# A nanobody against a PadR family transcription regulator

The starting design is a 121-residue nanobody set against helices, strands and loops of its target, a PadR N-terminal domain-containing transcription regulator from the Terrabacteria group. All structures and binding outcomes here are computed, and none has been checked by experiment.

Target sequence: MVDREFFLGFIRIHILYHAQNEPIFGAEIARELGRHCYTITAGTLYPLLHRLQAEGYLESFPRVEQGKQRKYYRTTLKGSEMLNECRKQIRELVDEVLG

Starting nanobody: QVQLVESGGGLVQAGDSLRLSCAASGLVSSIEEMGWFRQAPGREREFVASILWRPGTTYGTDSVKGRFAISRDNAKNTMYLQMNSLKPEDTAVYYCAARARIAPDETEIYWGQGTQVTVSS

Predicted starting complex, target first:
Amino acid sequence: MVDREFFLGFIRIHILYHAQNEPIFGAEIARELGRHCYTITAGTLYPLLHRLQAEGYLESFPRVEQGKQRKYYRTTLKGSEMLNECRKQIRELVDEVLG
Amino acid sequence: QVQLVESGGGLVQAGDSLRLSCAASGLVSSIEEMGWFRQAPGREREFVASILWRPGTTYGTDSVKGRFAISRDNAKNTMYLQMNSLKPEDTAVYYCAARARIAPDETEIYWGQGTQVTVSS
């Protein structure tokens, strides 16, 4: 199992990427992470979302769908810039570790 | 694919106001968000403020809250930063940035050349 610090780092990058493409809500984030083999509980996910929001990388807003109000998250311009910096590091890691 | 040109910088006294402009050209229909970053000498570039092109929601860093206001004119593809009550700490090169959709699942950030703002005490 990947250590918690590495695990959370990967999860933060995944969240920023998926929330950049389109707004996404918590349960949907958890399902998407699970498709990439990141099993995460609500007890870990929601504090992580709140931290990303406090850091200014995510913003949240309500949306009503099928009579339900859900809290959606979207990556901010600040978050998108951080994701682009992370992409540079990911490319470097791929070249060094896998290449 | 997107070019950004900043203007409106200059030398002012503490307490003065300035208005920065950023005109976007090229593939402007792909722009989803625009914003301002700033970089003082010897410091890392920091986020100042941004605006979603639709619906116009704004975000800003705490250090400029209440003093700076960001706005847009969609017809002219131009973003503005109104800077009031300027302090020496606001001295920096201000960069315009735009996040644009380049593919259905990908965005890219474009940067301007920067405009100098100097606030003397």
């Amino acid at each position: 199992m990947v250590d918690r610090e590495f695990f959370l780092g990967f999860i933060r990058i995944h969240i920023l990427y998926h929330a950049q493409n389109e707004p996404i809500f918590g349960a949907e984030i958890a399902r998407e992470l699970g498709r990439h083999c990141y099993t995460i509980t609500a007890g870990t996910l929601y504090p992580l979302l709140h931290r990303l929001q406090a850091e200014g990388y995510l913003e949240s807003f309500p949306r009503v769908e099928q009579g339900k109000q859900r809290k959606y998250y979207r990556t901010t311009l600040k978050g998108s810039e951080m994701l682009n910096e992370c992409r540079k590091q990911i490319r470097e890691l791929v070249d060094e570790v896998l290449g | 694919q997107v070019q950004l040109v900043e203007s409106g910088g200059g030398l002012v006294q503490a307490g003065d106001s300035l208005r920065l402009s950023c005109a976007a050209s090229g593939l402007v229909s792909s722009i989803e968000e625009m914003g301002w970053f700033r970089q003082a000498p010897g410091r890392e570039r920091e986020f100042v403020a941004s605006i979603l092109w639709r619906p116009g929601t704004t975000y800003g860093t705490d250090s400029v809250k209440g003093r700076f206001a960001i706005s847009r004119d969609n017809a002219k593809n131009t973003m503005y930063l109104q800077m009031n009550s300027l302090k020496p700490e606001d001295t920096a090169v201000y960069y315009c940035a735009a996040r644009a959709r380049i593919a259905p699942d990908e965005t890219e950030i474009y940067w301007g050349q920067g405009t100098q703002v100097t606030v003397s005490s």

Numbering is sequential along each chain and follows no antibody scheme. Binder residues E33, F37, S50 and I109 gather around target L77, with E33 also hydrogen bonding to its backbone. In the framework, R45 forms a salt bridge with target E81, W111 rests on the same glutamate, and F47 lies against target K78. Binder Y59, R99 and T107 hydrogen bond to target E59, S80 and Q20, respectively.

Each trial mutates the template, meaning the best design so far.

## The three binding loops around target N21 and L77

Trial 1 makes L52I/T107S. L52 in CDR2 grazes target R74, and T107 in CDR3 bonds to target Q20. There is reason to expect that the pair makes binding neither stronger nor weaker, and the template stays. I52 meets target E59 and S107 bonds to target N21, while R99 loses target S80 and I109 loses target E81. Gains and losses plausibly cancel.

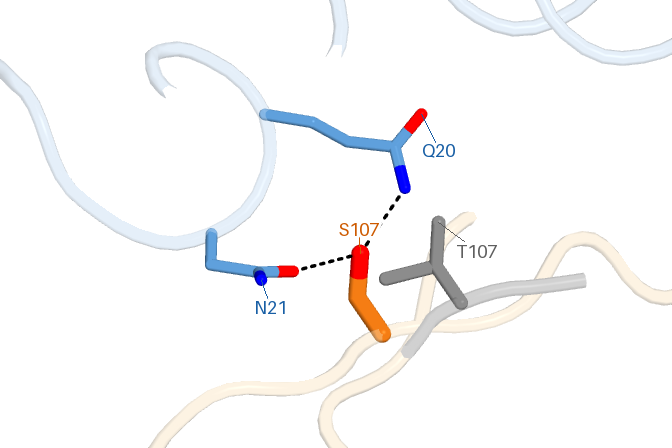
T107S beside target Q20 and N21, with the old side chain gray, the new one orange and target residues blue. These views use one predicted model apiece and draw its polar contacts as dashes; only those that persist from model to model count as bonds in the text.

Trial 2, E33K/D105G, replaces the CDR1 glutamate bonded to target L77 and a CDR3 aspartate that brushes target Y17 and N21. Once these mutations are introduced, predicted binding becomes far weaker. No reliable pose emerges. Lysine cannot accept a hydrogen bond as glutamate does, and glycine may loosen CDR3, so either could be responsible.

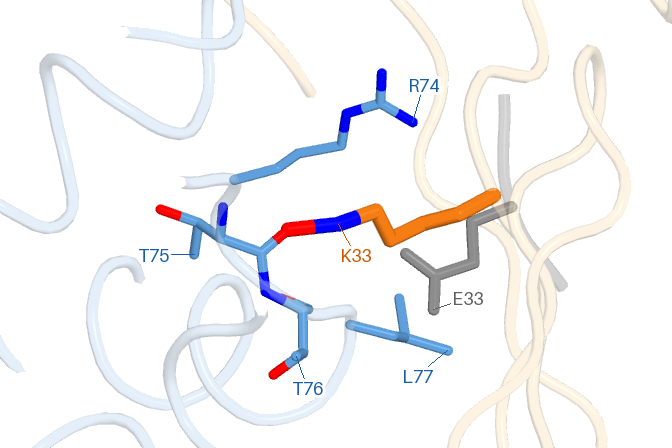
E33K with target R74, T75, T76 and L77.

Trial 3 is A97D/D105H. A97 lightly touches target L77, as D105 does target Y17 and N21. The variant is predicted to bind far more loosely than the template. Its placement is uncertain, but burying a carboxylate beside a leucine would probably be costly.

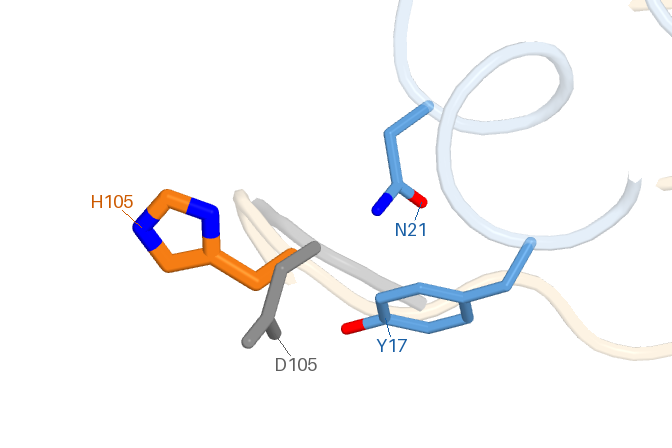
D105H overlaid on the earlier pose, near target Y17 and N21.

Trial 4, E32Y/G35Y, changes CDR1 residues in faint contact with target R74 and L77, respectively. There is reason to expect much weaker binding. No dependable complex is found, perhaps because a tyrosine ring cannot fit where glycine sits beside target L77.

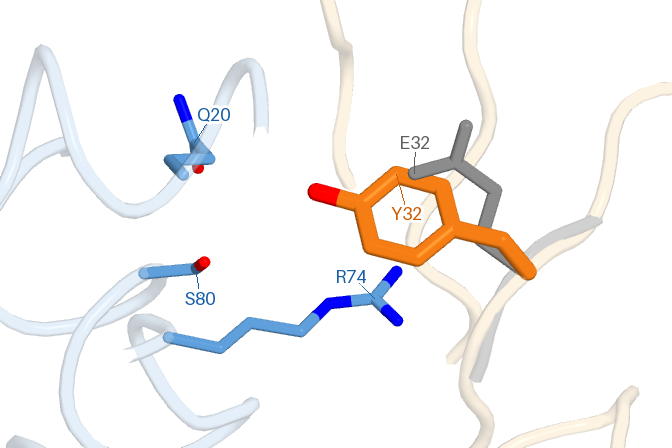
E32Y overlaid on the earlier pose, with target Q20, R74 and S80.

Trial 5 makes R101E/T107S, where R101 skims target N21 and T107 bonds to target Q20. With both in place, modelled binding is neither tighter nor weaker, and the template is kept. The pose shifts: E101 has no lasting partner, S107 bonds to target N21 and R74, and framework E44 gains a salt bridge to target K88. Lost contacts with target S80 and E81 may offset these additions.

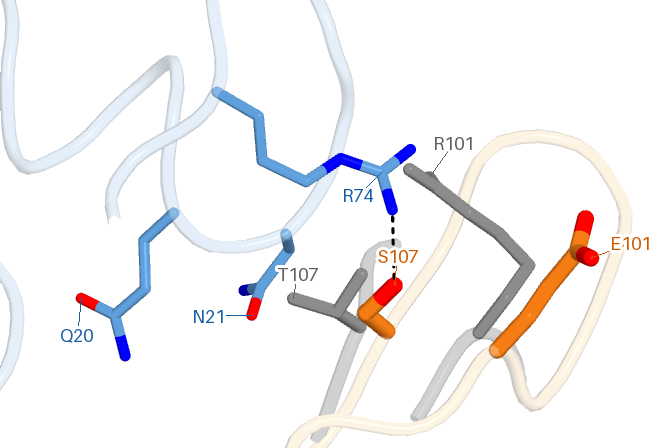
R101E/T107S with target Q20, N21 and R74, the old binder overlaid on the new pose.

Trial 6, S50W/Y59R, alters CDR2, where S50 lies against target L77 and Y59 both touches and hydrogen bonds to target E59. The prediction is looser binding than the template's. Arginine could in principle pair with that glutamate, but there is no trustworthy pose to show it. Tryptophan may crowd target L77.

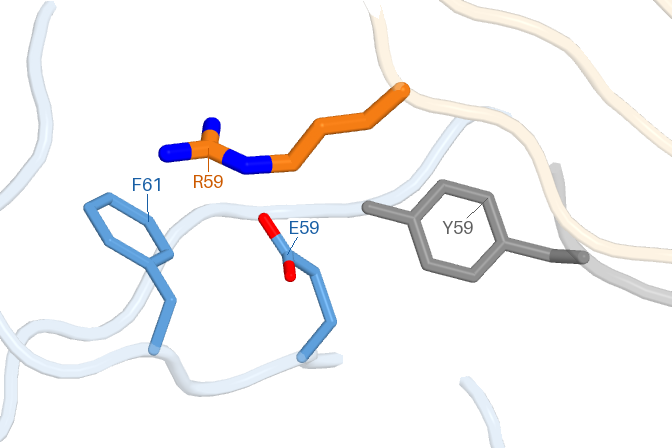
Y59R overlaid on the earlier pose, beside target E59 and F61.

## The surface from target R74 to S80

Trial 7 is E32L/R99Q. E32 grazes target R74, while R99 holds its positive charge near that same arginine and bonds to target S80. There is reason to expect stronger binding, and the variant becomes the template. Q99 keeps the bond and settles against target L77, L32 has no steady contact, and T107 trades its bond to target Q20 for a backbone bond to target N21. Relief of charge repulsion is a plausible cause, although neither mutation is tested alone.

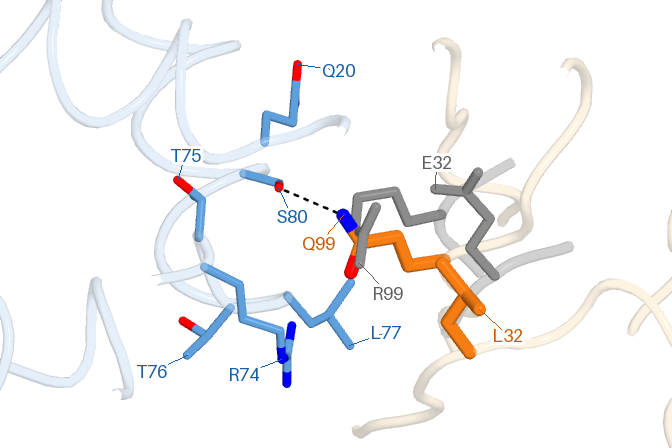
E32L/R99Q with target Q20, R74, L77 and S80.

Trial 8, G35Y/Y59N, replaces the glycine bordering target L77 and the tyrosine bonded to target E59. Once they are changed, the nanobody becomes a far weaker binder in the prediction. It cannot be placed reliably. G35Y also appears in trial 4, which strengthens the suspicion of crowding, though the shorter N59 may also fail to reach its partner.

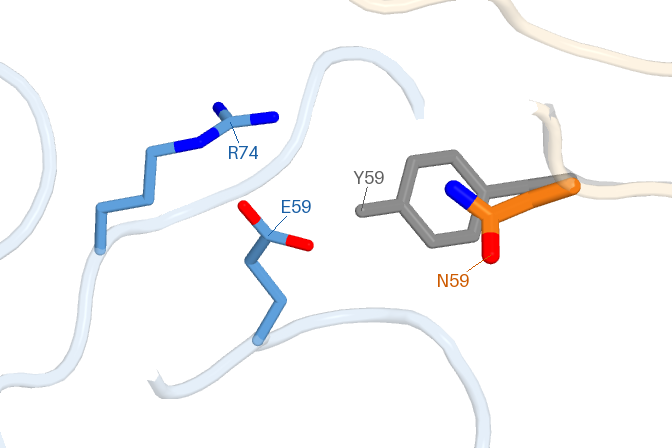
Y59N overlaid on the earlier pose, with target E59 and R74.

Trial 9 makes E33M/D105T. In this template E33 forms a salt bridge with target R74 besides holding target L77, and D105 makes a backbone bond to target N21 while lying near the like-charged target E22. Computed binding is far looser than the template's. The pose is unresolved, but methionine, which could preserve packing, seems a poor substitute for a carboxylate's polar bonds.

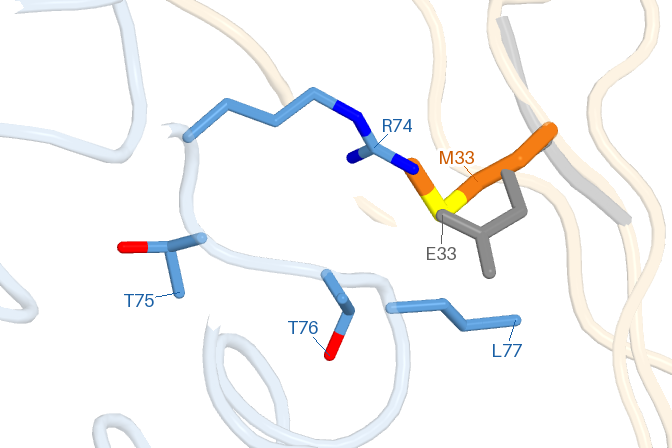
E33M overlaid on the earlier pose, along target R74 to L77.

Trial 10, E33G/T107K, changes the glutamate engaging target R74 and L77 and the threonine bonded to target N21. The pair is expected to weaken binding greatly. No convincing arrangement results. Glycine removes the carboxylate altogether, and lysine may suit the neutral polar site poorly.

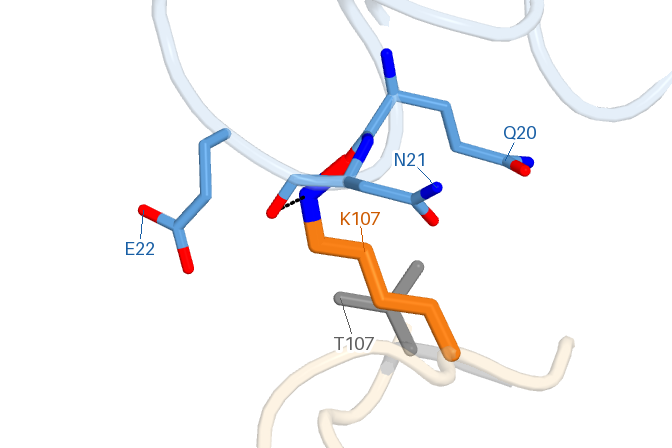
T107K beside target Q20, N21 and E22.

Trial 11 is S50W/R101L. S50 now only brushes target L77, and R101 bonds to the backbone of target N21. With these mutations, modelled binding becomes far weaker. The new contacts cannot be read with confidence. Leucine's side chain cannot supply that hydrogen bond, and a second setback with W50 suggests limited room near target L77.

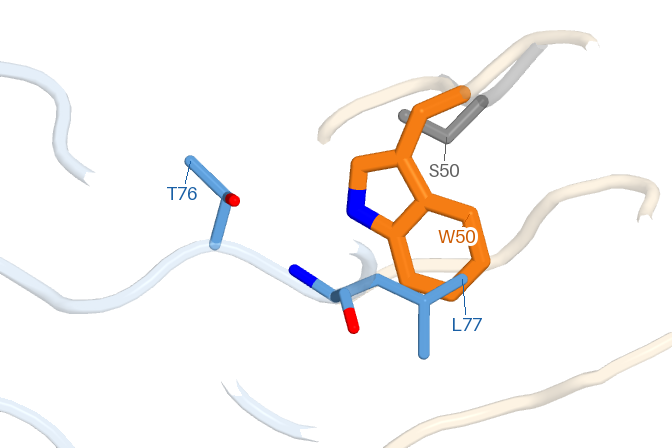
S50W overlaid on the earlier pose, beside target T76 and L77.

## CDR3 and the target's Q20 to P23 segment

Trial 12 makes E106K/T107Q. E106 has only a glancing contact with target N21, to which T107 hydrogen bonds. The variant is predicted to bind more tightly than the template and replaces it. Q107 lies against target Q20 and bonds to its backbone, while K106 finds no stable partner. Q99 gains a bond to the backbone of target L77, and D105 loses its bond to target N21. Glutamine's longer reach may help, but the charge reversal at 106 could also contribute.

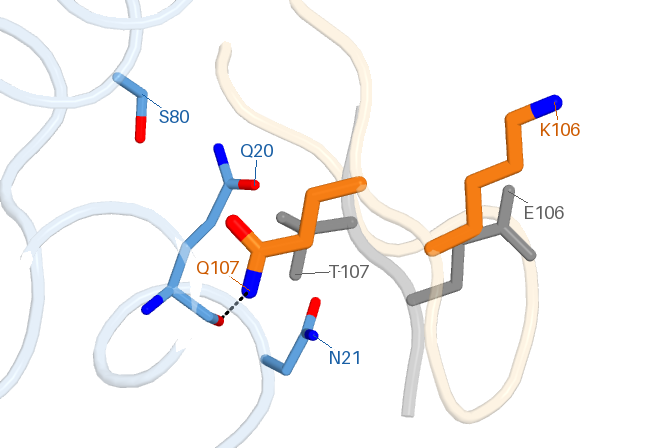
E106K/T107Q with target Q20, N21 and S80.

Trial 13, R101T/I109P, replaces the arginine bonded to the backbone of target N21 and the isoleucine covering target L77, S80 and E81. There is reason to expect weaker binding. T101 makes no persistent contact, and P109 scarcely reaches target L77. The pose shifts, costing Y59 and Q99 their hydrogen bonds to the target. New contacts, including E44 with target K88, apparently do not repay these losses.

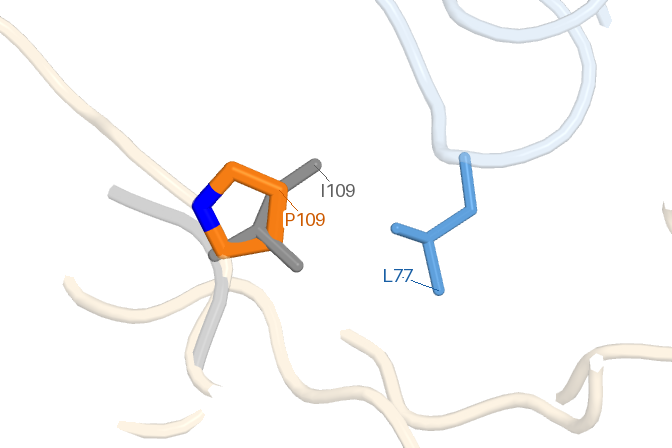
I109P beside target L77, the old binder overlaid on the new pose.

Trial 14 is Q99R/D105L. Q99 bonds to target S80 and the backbone of target L77, while D105 just touches target N21. Once the pair is introduced, the nanobody becomes a tighter predicted binder and the new template. In a shifted pose, L105 nestles against target P23, R63 and Y72. R99 lies on target T76 and L77 and forms a salt bridge with target E59, though it is again near target R74, which loses its bridge to E33. Nonpolar packing and the new charge pair may together outweigh the repulsion, so the merit of arginine at 99 seems to depend on the pose.

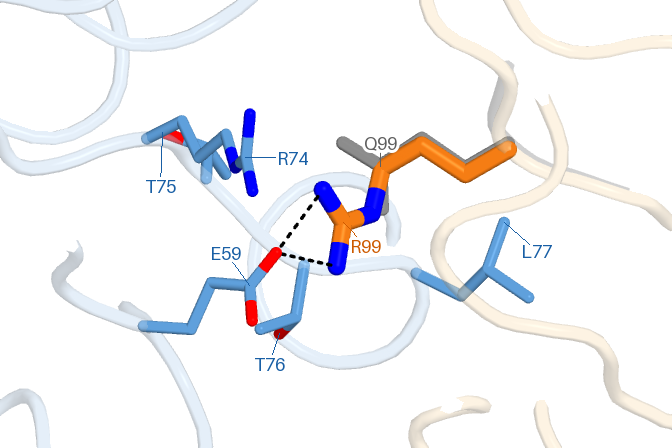
Q99R with target E59 and R74 to L77, the old binder overlaid on the new pose.

## The target's backbone groups and strand residues

Trial 15, E33V/R99Y, changes two residues resting on target T76 and L77. E33 also bonds to the leucine's backbone, and R99 pairs with target E59. The computed result is far looser binding than the template's. No credible pose remains, plausibly because both the backbone bond and the salt bridge are forfeited.

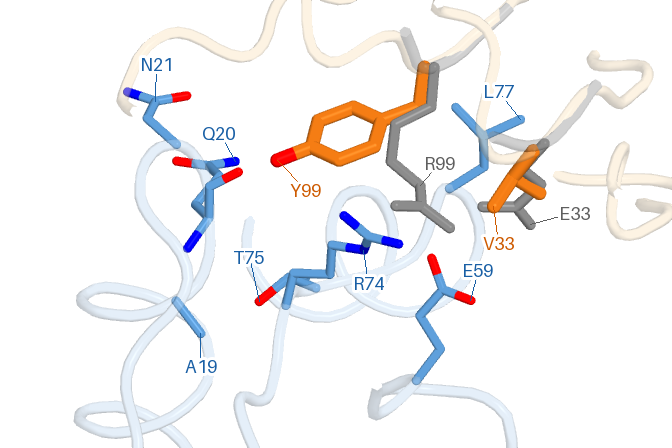
E33V/R99Y overlaid on the earlier pose, among target residues including E59, R74 and L77.

Trial 16 makes S50M/Q107N. S50 skims target L77. Q107 bonds to the backbones of target Q20 and T75, pairs main chain to main chain with target N21, and leans on target R74. There is reason to expect much weaker binding. With the geometry uncertain, two explanations remain open: asparagine may be one carbon too short, or methionine too bulky.

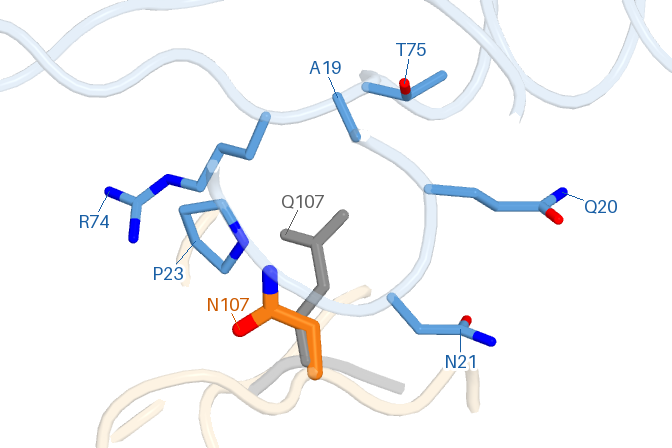
Q107N overlaid on the earlier pose, among target residues including Q20, N21, R74 and T75.

Trial 17, P55S/P104E, replaces a CDR2 proline with no regular target contact and a CDR3 proline grazing target R63. After the change, predicted binding is neither tighter nor weaker, and the template stands. S55 stays unengaged, while E104 forms a salt bridge with target R63. Such a bridge may earn little more than it costs to strip water from the charges.

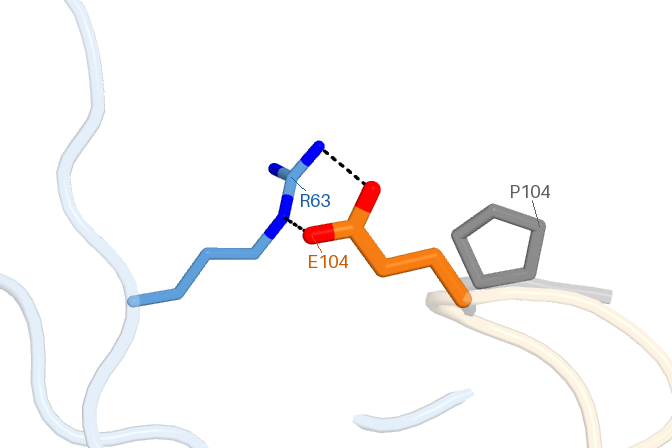
P104E beside target R63.

Trial 18 is E33I/P104Q. E33 touches target T76 and bonds to the backbone of target L77, and P104 lightly meets target R63. The variant is predicted to bind far more loosely than the template. It has no reliable placement. Since position 104 tolerates glutamate in trial 17, suspicion falls mainly on isoleucine, whose side chain cannot hydrogen bond.

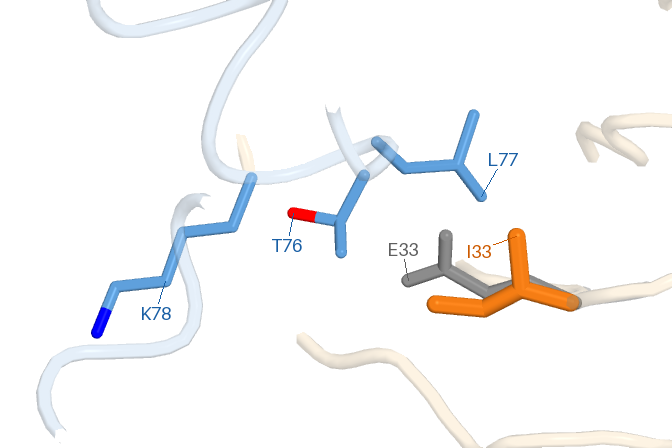
E33I overlaid on the earlier pose, with target T76, L77 and K78.

## The whole interface

The best design is the template from trial 14. It carries E32L/D105L/E106K/T107Q, with position 99 back at its original arginine. It is predicted to bind far better than the start, although its modelled interface is only moderately certain.

Final nanobody: QVQLVESGGGLVQAGDSLRLSCAASGLVSSILEMGWFRQAPGREREFVASILWRPGTTYGTDSVKGRFAISRDNAKNTMYLQMNSLKPEDTAVYYCAARARIAPLKQEIYWGQGTQVTVSS

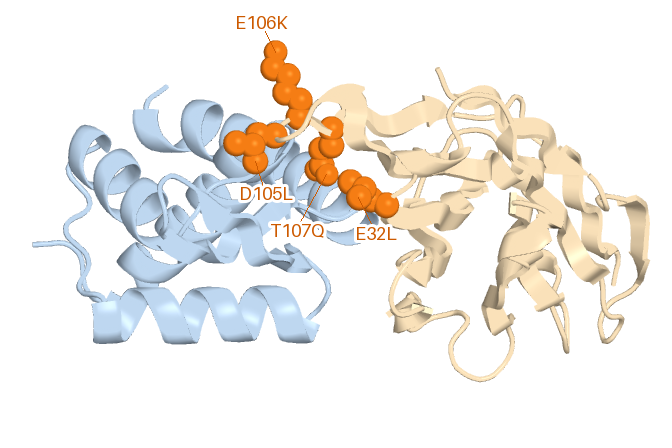
The final complex, with the target pale blue, the binder pale orange and side chains that differ from the start as orange spheres.

The predictions favor a snug enclosure of target L77 by binder F37, A97 and I109, with glutamate at 33 holding the leucine's backbone. Every variant lacking E33 has far weaker predicted binding, although each carries a second mutation. Alongside, framework F47 covers target K78 and E81, and E44 pairs with target K88.

In CDR3, the favored combination has a long, neutral hydrogen bonding side chain at 107 to reach the backbones of target Q20 and T75, and leucine at 105 against target P23, R63 and Y72. Position 99 can be glutamine bonded to target S80, or arginine where the pose offers it target E59. These preferences all come from paired mutations.

The predictions argue against replacing E33, adding bulk at 35 or 50, placing an acid at 97 or proline at 109, and shortening Q107 once it spans the target's backbone groups. They give little reward for an extra salt bridge to target R63, and favor designs that extend CDR3's contacts while preserving the fit around target L77.